# A nanobody against a Koribacter SIS domain-containing protein

The target is an SIS domain-containing protein from Candidatus Koribacter versatilis, possibly just one domain of it. The site spans two helices, the neighbouring loops and a little strand.

Target sequence: MCQAIGRKLDSTRKETVMATAVYFNPVRTQFDWHRRIVDSLGLHFVATASVTETLHFMEEKFVSLVLLSNSGGYGLEDAAFPIKARHTDTKVVVLASNQAPDRLPDHVDAWICVADHEDIVRERLRAFAGSEVAVS

Starting nanobody (VHH): QVQLAETGGGLVQPGGARTLSCAASESISRFFTMGWYRQAPGKPRELVAEIFKSGNTNYGDSLKGRFTISRDNAANTVNLQMNNLAPEDTALYYCNALSLEDGEVQDYWGQGTQVTVSS

A model of the two together, with the target as the first chain:
């Protein structure tokens, strides 16, 4: 009895999970530009209008990135803090027409000026978008 | 367990005003966010207004300028002042609260109060 058996090993097949980016814009103005940028990064785009709506969606779907609009009546930390408290690994990025402050707001991972050329904005955002996640 | 109770609903004539109140079974100072949402028959629930512990506010797009959210710490309520009401404001209005305790985010909902704007 001497059968040495090579095992077929395909337990390392990577699964690709499409990440979702949530754009939190309480004003619900035009966001075709934001959708186009997010789509070009291979992310699924969803827009939300409140912190509660955002948290509820994140309980149901995998969200790797939250984009905050700097145009609402809220403070940025009002949204960023509860999101990070519940979803510590999710990146929170501010998209704003003005220059980044000298110090990032608490619980914000990046500030990206959307007045720059679209290619520059896309490239900066790519660092936080996360590509496909390998699931072992 | 936190309980939220909405009051102030009812029938109102077009152009009228109404204040909704949301009382909590715990101090409202413990919630990071409280807010009002509404749902008309056959439509999705939508944001009306939310108020943060910071005092900052956020309003739904089509409602800005007519509705005002505020905290009343003495009464332990979050109030929604609605002005210049129209038939499209007819909906079930829900109170919502978020707590941030021990690093956990939890949300709570009331059962809702009906506002009906007649013609």
């Amino acid at each position: 009895m001497c059968q040495a058996i090579g095992r077929k090993l395909d337990s390392t097949r990577k699964e690709t999970v499409m990440a979702t980016a949530v754009y939190f814009n309480p004003v619900r103005t035009q966001f075709d530009w934001h959708r186009r940028i997010v789509d070009s990064l291979g992310l699924h785009f969803v827009a939300t209008a409140s912190v509660t709506e955002t948290l509820h969606f994140m309980e149901e779907k995998f969200v790797s990135l939250v984009l905050l609009s700097n145009s609402g009546g809220y403070g940025l930390e009002d949204a960023a803090f509860p999101i990070k408290a519940r979803h510590t690994d999710t990146k929170v990025v501010v998209l704003a027409s003005n220059q980044a402050p000298d110090r990032l707001p608490d619980h914000v991972d990046a500030w990206i000026c959307v007045a720059d050329h679209e290619d520059i904005v896309r490239e900066r955002l790519r660092a936080f978008a996360g590509s496909e996640v390998a699931v072992s | 367990q936190v309980q939220l109770a909405e009051t102030g609903g009812g029938l109102v004539q077009p152009g009228g005003a109404r204040t909704l109140s949301c009382a909590a079974s715990e101090s409202i100072s413990r919630f990071f966010t409280m807010g009002w949402y509404r749902q008309a028959p056959g439509k999705p629930r939508e944001l009306v207004a939310e108020i943060f512990k910071s005092g900052n506010t956020n309003y739904g797009d089509s409602l800005k300028g007519r509705f005002t959210i505020s905290r009343d710490n003495a009464a332990n309520t979050v109030n929604l002042q609605m002005n210049n009401l129209a038939p499209e404001d007819t909906a079930l209005y829900y109170c919502n609260a978020l707590s941030l305790e021990d690093g956990e985010v939890q949300d709570y909902w009331g059962q809702g109060t009906q506002v009906t704007v007649s013609s």

Numbering runs sequentially along each chain, not by an antibody scheme. Every structure and change in binding here is computed, not measured. Mutations are always in the binder, and each variant is built on and compared with the reference, the best design so far.

## The CDR loops across the site

We begin with F32Y and E50P. The binder's F32, in CDR1, rests on target P82, while E50, in CDR2, lies against target S50 and hydrogen-bonds to the V51 backbone. The pair is expected to lower affinity sharply. No reliable pose emerges. Proline cannot make the glutamate's bond and may distort the strand, though the two mutations are not separated here.

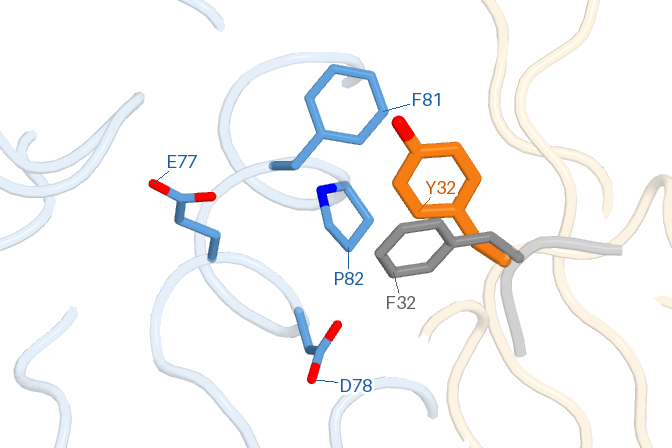
F32Y laid onto the earlier pose near target D78, F81 and P82, with the old side chain gray, the new one orange and target residues blue. Dashes in these pictures mark polar contacts in a single prediction; a bond that most other predictions lack is treated as absent in the text.

L98N and V105K alter CDR3, where L98 grazes target V51, T52 and L55, and V105 leans on target R86. Compared with the reference, they are predicted to reduce affinity greatly. The binder finds no convincing placement. Plausibly, asparagine gives up useful nonpolar surface and lysine is repelled by the arginine.

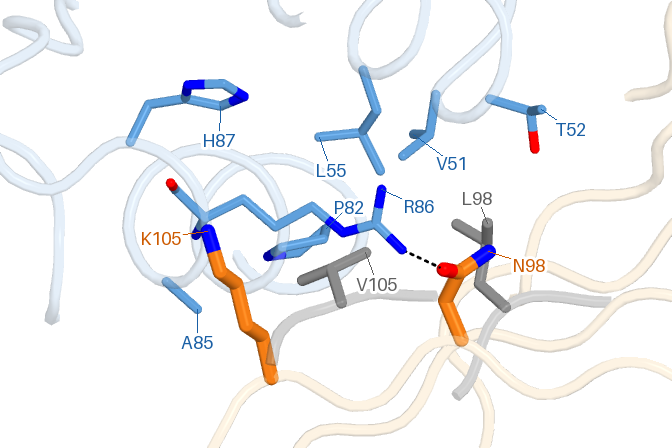
V105K and L98N with target V51, T52, L55 and R86.

Next come F32P, N56Y and T57S. F32 sits on target P82; in CDR2, N56 touches target Y74 and hydrogen-bonds to D78, and T57 brushes target G73 and Y74. Honestly, this mutant looks like a big step backward in the prediction. Its pose is uncertain. Losing the asparagine's bond or constraining CDR1 with proline could each explain that.

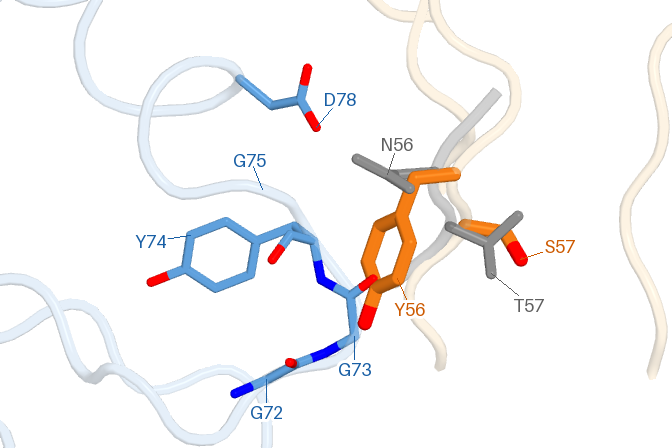
N56Y and T57S laid onto the earlier pose beside target G73, Y74 and D78.

N58D and N96D turn two amides into acids. N58, in CDR2, touches target P26 and bonds to the A49 backbone; N96, in CDR3, packs against and bonds to target T52. This variant is a weaker predicted binder. D58 keeps P26 but moves its bonding to the backbone of target G73 and Y74, while D96 keeps only the hydrogen bond. Partly burying the new charges may cost more than these bonds return.

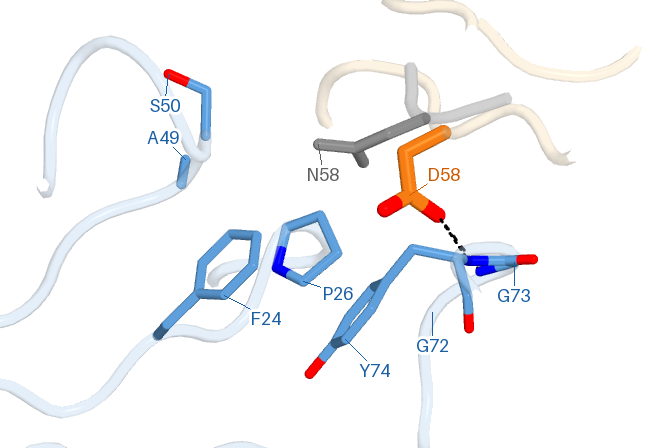
N58D among target P26, A49, G73 and Y74.

S54E and L98Q replace the CDR2 serine that hydrogen-bonds to target D78 and the leucine skimming target V51, T52 and L55. For this variant, computed affinity declines steeply. There is no dependable pose to inspect, but glutamate would put like charges together at D78, and glutamine again makes position 98 polar.

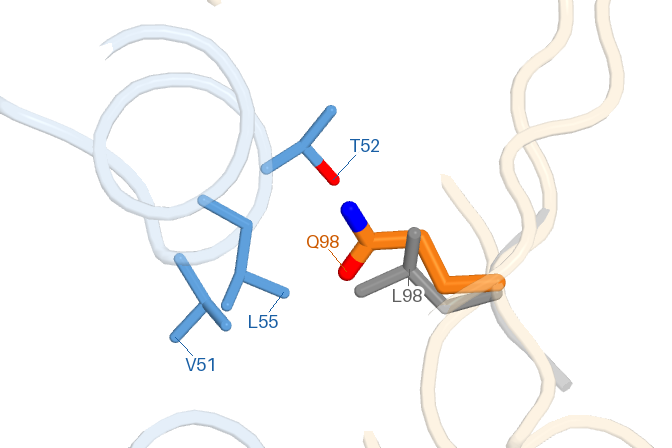
L98Q laid onto the earlier pose near target V51, T52 and L55.

## The helical face

F32Y returns, now with D107E. F32 contacts target P82, and D107, in CDR3, has no steady partner. With these on the binder, predicted binding is up, and the variant becomes the reference. Y32 packs against target D78, F81 and P82 and bonds to the D78 backbone. E107 touches and hydrogen-bonds to target H56, presumably thanks to its extra methylene, and binder L98 settles against target L55. Either mutation could supply the gain, but tyrosine's tolerance here points to E50P as the earlier problem.

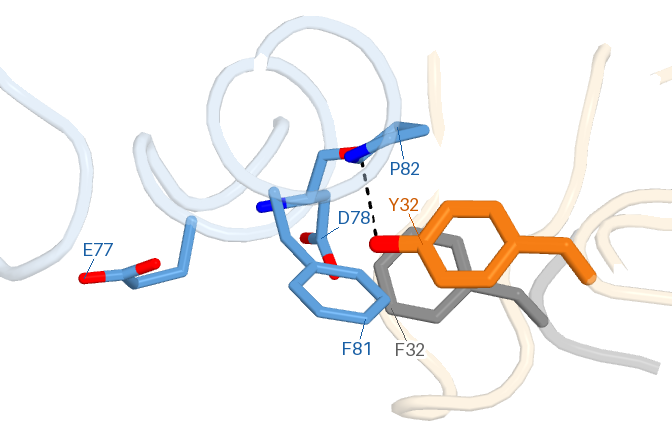
F32Y beside target D78, F81 and P82.

S54H and V105I enlarge the serine bonded to target D78 and the valine that now lies on target L55 and R86. Together they are expected to lower affinity substantially. I105 keeps the valine's partners, whereas H54 makes only glancing contact with D78. The lost hydrogen bond is the likelier cause, at least in these surroundings.

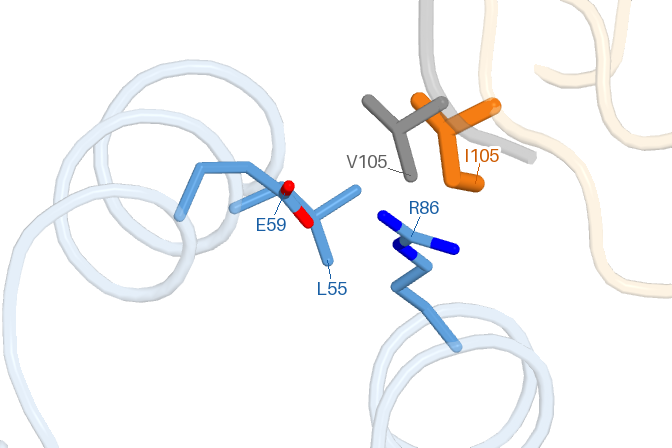
V105I with target L55, E59 and R86.

## CDR2 at target D78

S54R and N56H replace two binder side chains that both hydrogen-bond to target D78. Relative to the reference, they are predicted to reduce affinity severely. No trustworthy pose results. Arginine offers a complementary charge, but it may be too long for this spot, and the asparagine's bonding geometry goes with the same stroke.

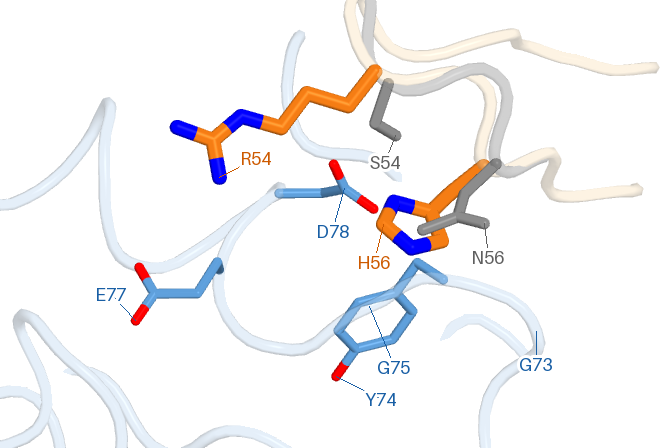
N56H and S54R laid onto the earlier pose near target Y74, G75 and D78.

S54R with N56L changes the same D78 partners. Frankly, this mutant looks like a major setback in the model. The complex is again ill defined. Leucine is close to asparagine in size but has no side-chain donor for the carboxylate; since both variants carry R54, position 56 cannot be blamed alone.

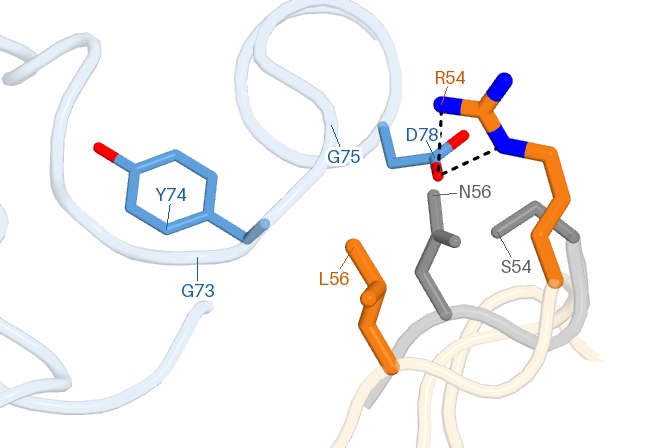
N56L and S54R near target Y74, G75 and D78.

## The patch around target V51 and Y74

E50F and N58Y put rings where E50 meets target S50 and the V51 backbone, and where N58 meets target P26 and the A49 backbone. This variant is predicted to be a far weaker binder. It has no well-supported pose. As with proline, phenylalanine at 50 forfeits the glutamate's hydrogen bond, and two new rings side by side may also crowd each other.

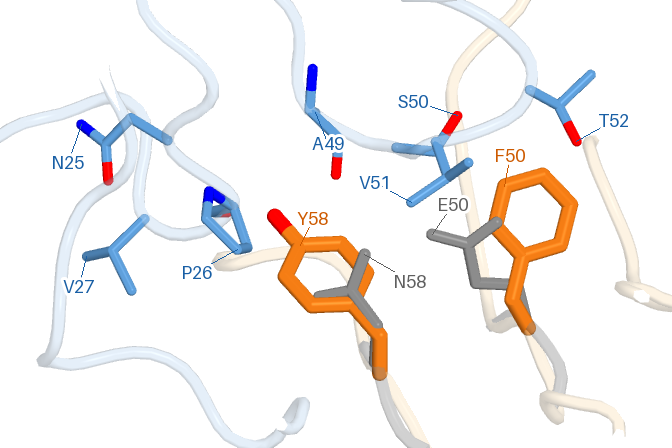
N58Y and E50F laid onto the earlier pose by target P26, A49, S50 and V51.

Now take F52Y and L98F. Binder F52, in CDR2, lies against target V51, Y74 and D78, and L98 against target T52 and L55. Predicted affinity declines. Both new residues keep those partners, but Y32 loses its hold on target D78 and N58 leaves target P26, while binder Y37 and E50 gain bonds to target T52. The added bulk may nudge the binder into a poorer seat.

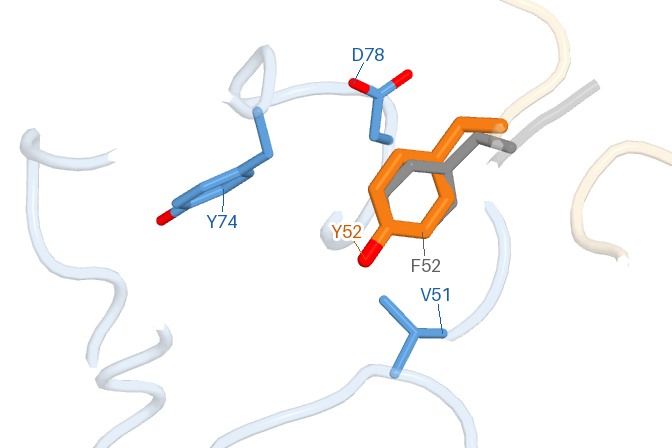
F52Y against target V51, Y74 and D78.

F52L, N58F and V105I arrive together. F52 covers target V51, Y74 and D78; N58 meets target P26 and A49; V105 touches target L55 and R86. On the binder, this trio sends modelled binding up and gives a new reference. L52 keeps V51 and D78, while F58 spreads over target F24, P26, S50, V51 and Y74. I105 adds target E59, and binder T33 engages target V51 and T52, although framework Y37 and L47 let go of target S50. Perhaps the smaller leucine makes room for the ring at 58, but no single mutation is isolated.

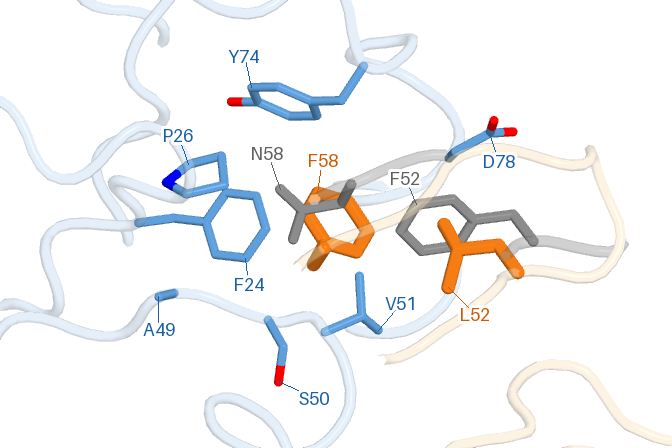
N58F and F52L with target F24, P26, V51, Y74 and D78.

## CDR1 and CDR2 along the D78 helix

Y32V and S54H replace the tyrosine that touches target F81 and P82 and bonds to the D78 backbone, and the serine bonded to D78. They are expected to raise affinity, and both carry forward. V32 keeps only P82. H54 packs on D78, the backbones of binder H54 and G55 both bond to it, and N56 gains a bond to the target G75 backbone. Histidine was part of a much poorer variant earlier, so context seems to matter: smaller side chains at 32 and 52 may let CDR2 approach more closely.

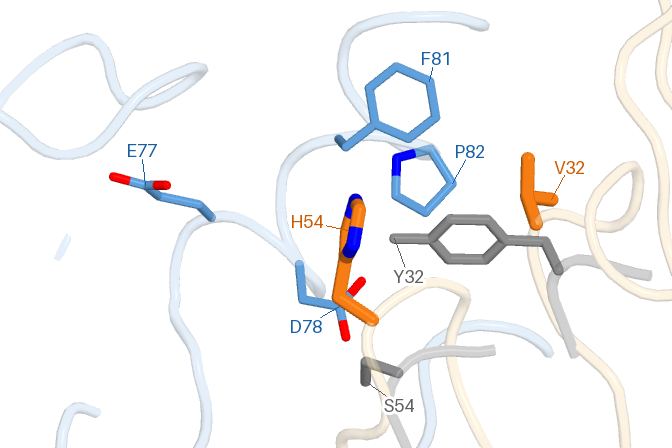
Y32V and S54H beside target D78, F81 and P82.

L52D and Y59R alter the leucine now resting on target V51, D78 and A79, and the CDR2 tyrosine whose backbone bonds to target R28. Against the reference, they are predicted to reduce affinity drastically. The pose becomes unreliable. Aspartate would sit on a nonpolar patch beside another acid, and arginine may repel R28.

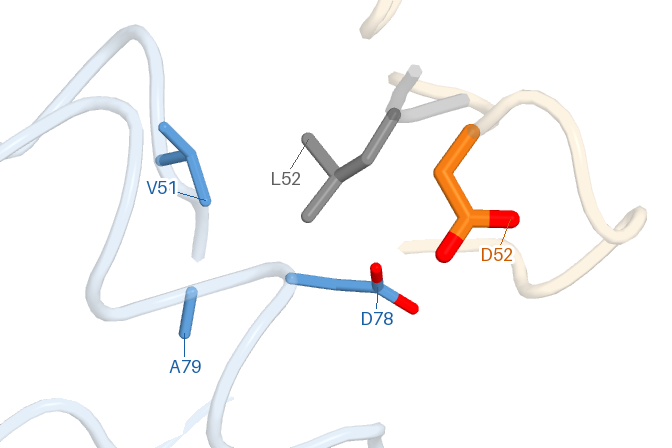
L52D near target V51, D78 and A79.

L52F and I105V restore starting residues, where L52 contacts target V51, D78 and A79, and I105 contacts target L55, E59 and R86. Honestly, the mutant looks like a long step backward in predicted binding. The pose shifts: F52 trades A79 for Y74, and V105 touches only target P82 and R86. Binder T33 and E50 lose bonds to target T52, and Y37 regains target S50. The phenylalanine may no longer fit alongside F58, though the shorter valine could also contribute.

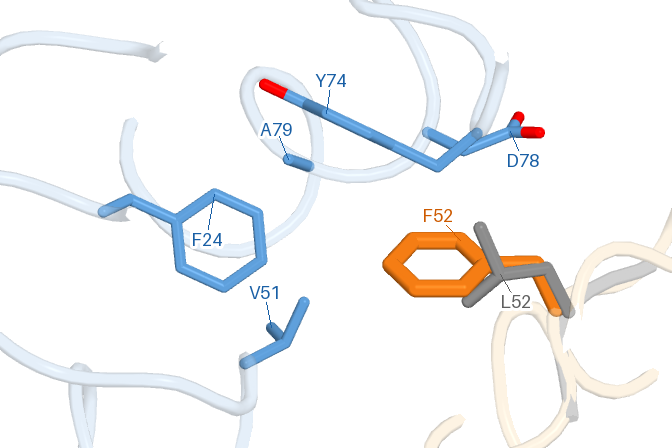
L52F with target V51, Y74, D78 and A79, the old binder laid onto the new pose.

## What the target wants

The best design carries F32V, F52L, S54H, N58F, V105I and D107E. Its modelled interface is confident, and its predicted binding is far better than the start's.

Final sequence: QVQLAETGGGLVQPGGARTLSCAASESISRFVTMGWYRQAPGKPRELVAEILKHGNTFYGDSLKGRFTISRDNAANTVNLQMNNLAPEDTALYYCNALSLEDGEIQEYWGQGTQVTVSS

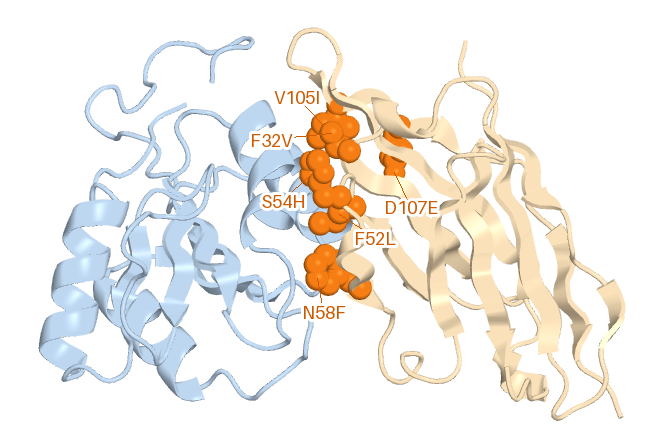
The final complex, target pale blue and binder pale orange, with side chains that differ from the start as orange spheres.

The predictions favor a polar core with well-fitted nonpolar residues around it. Binder E50 and T33 supply hydrogen bonds around target V51 and T52, while N56 and the backbone of H54 and G55 hold target D78. Leucine at 52 covers target V51 and A79, phenylalanine at 58 lies on target F24, P26 and Y74, and a compact valine at 32 suffices for target P82.

In CDR3, they favor leucine at 98 against target T52, isoleucine at 105 across target L55, E59 and R86, and glutamate at 107 reaching target H56. The unmutated L100 and E104 add packing and a salt bridge at target R86.

They disfavor replacing E50 or N56, charged residues at 54, polar or bulkier ones at 98, lysine at 105, and acids at 52, 58 or 96. Because the mutations all came in groups, these are preferences for combinations, and a side chain that fares poorly in one setting may suit another.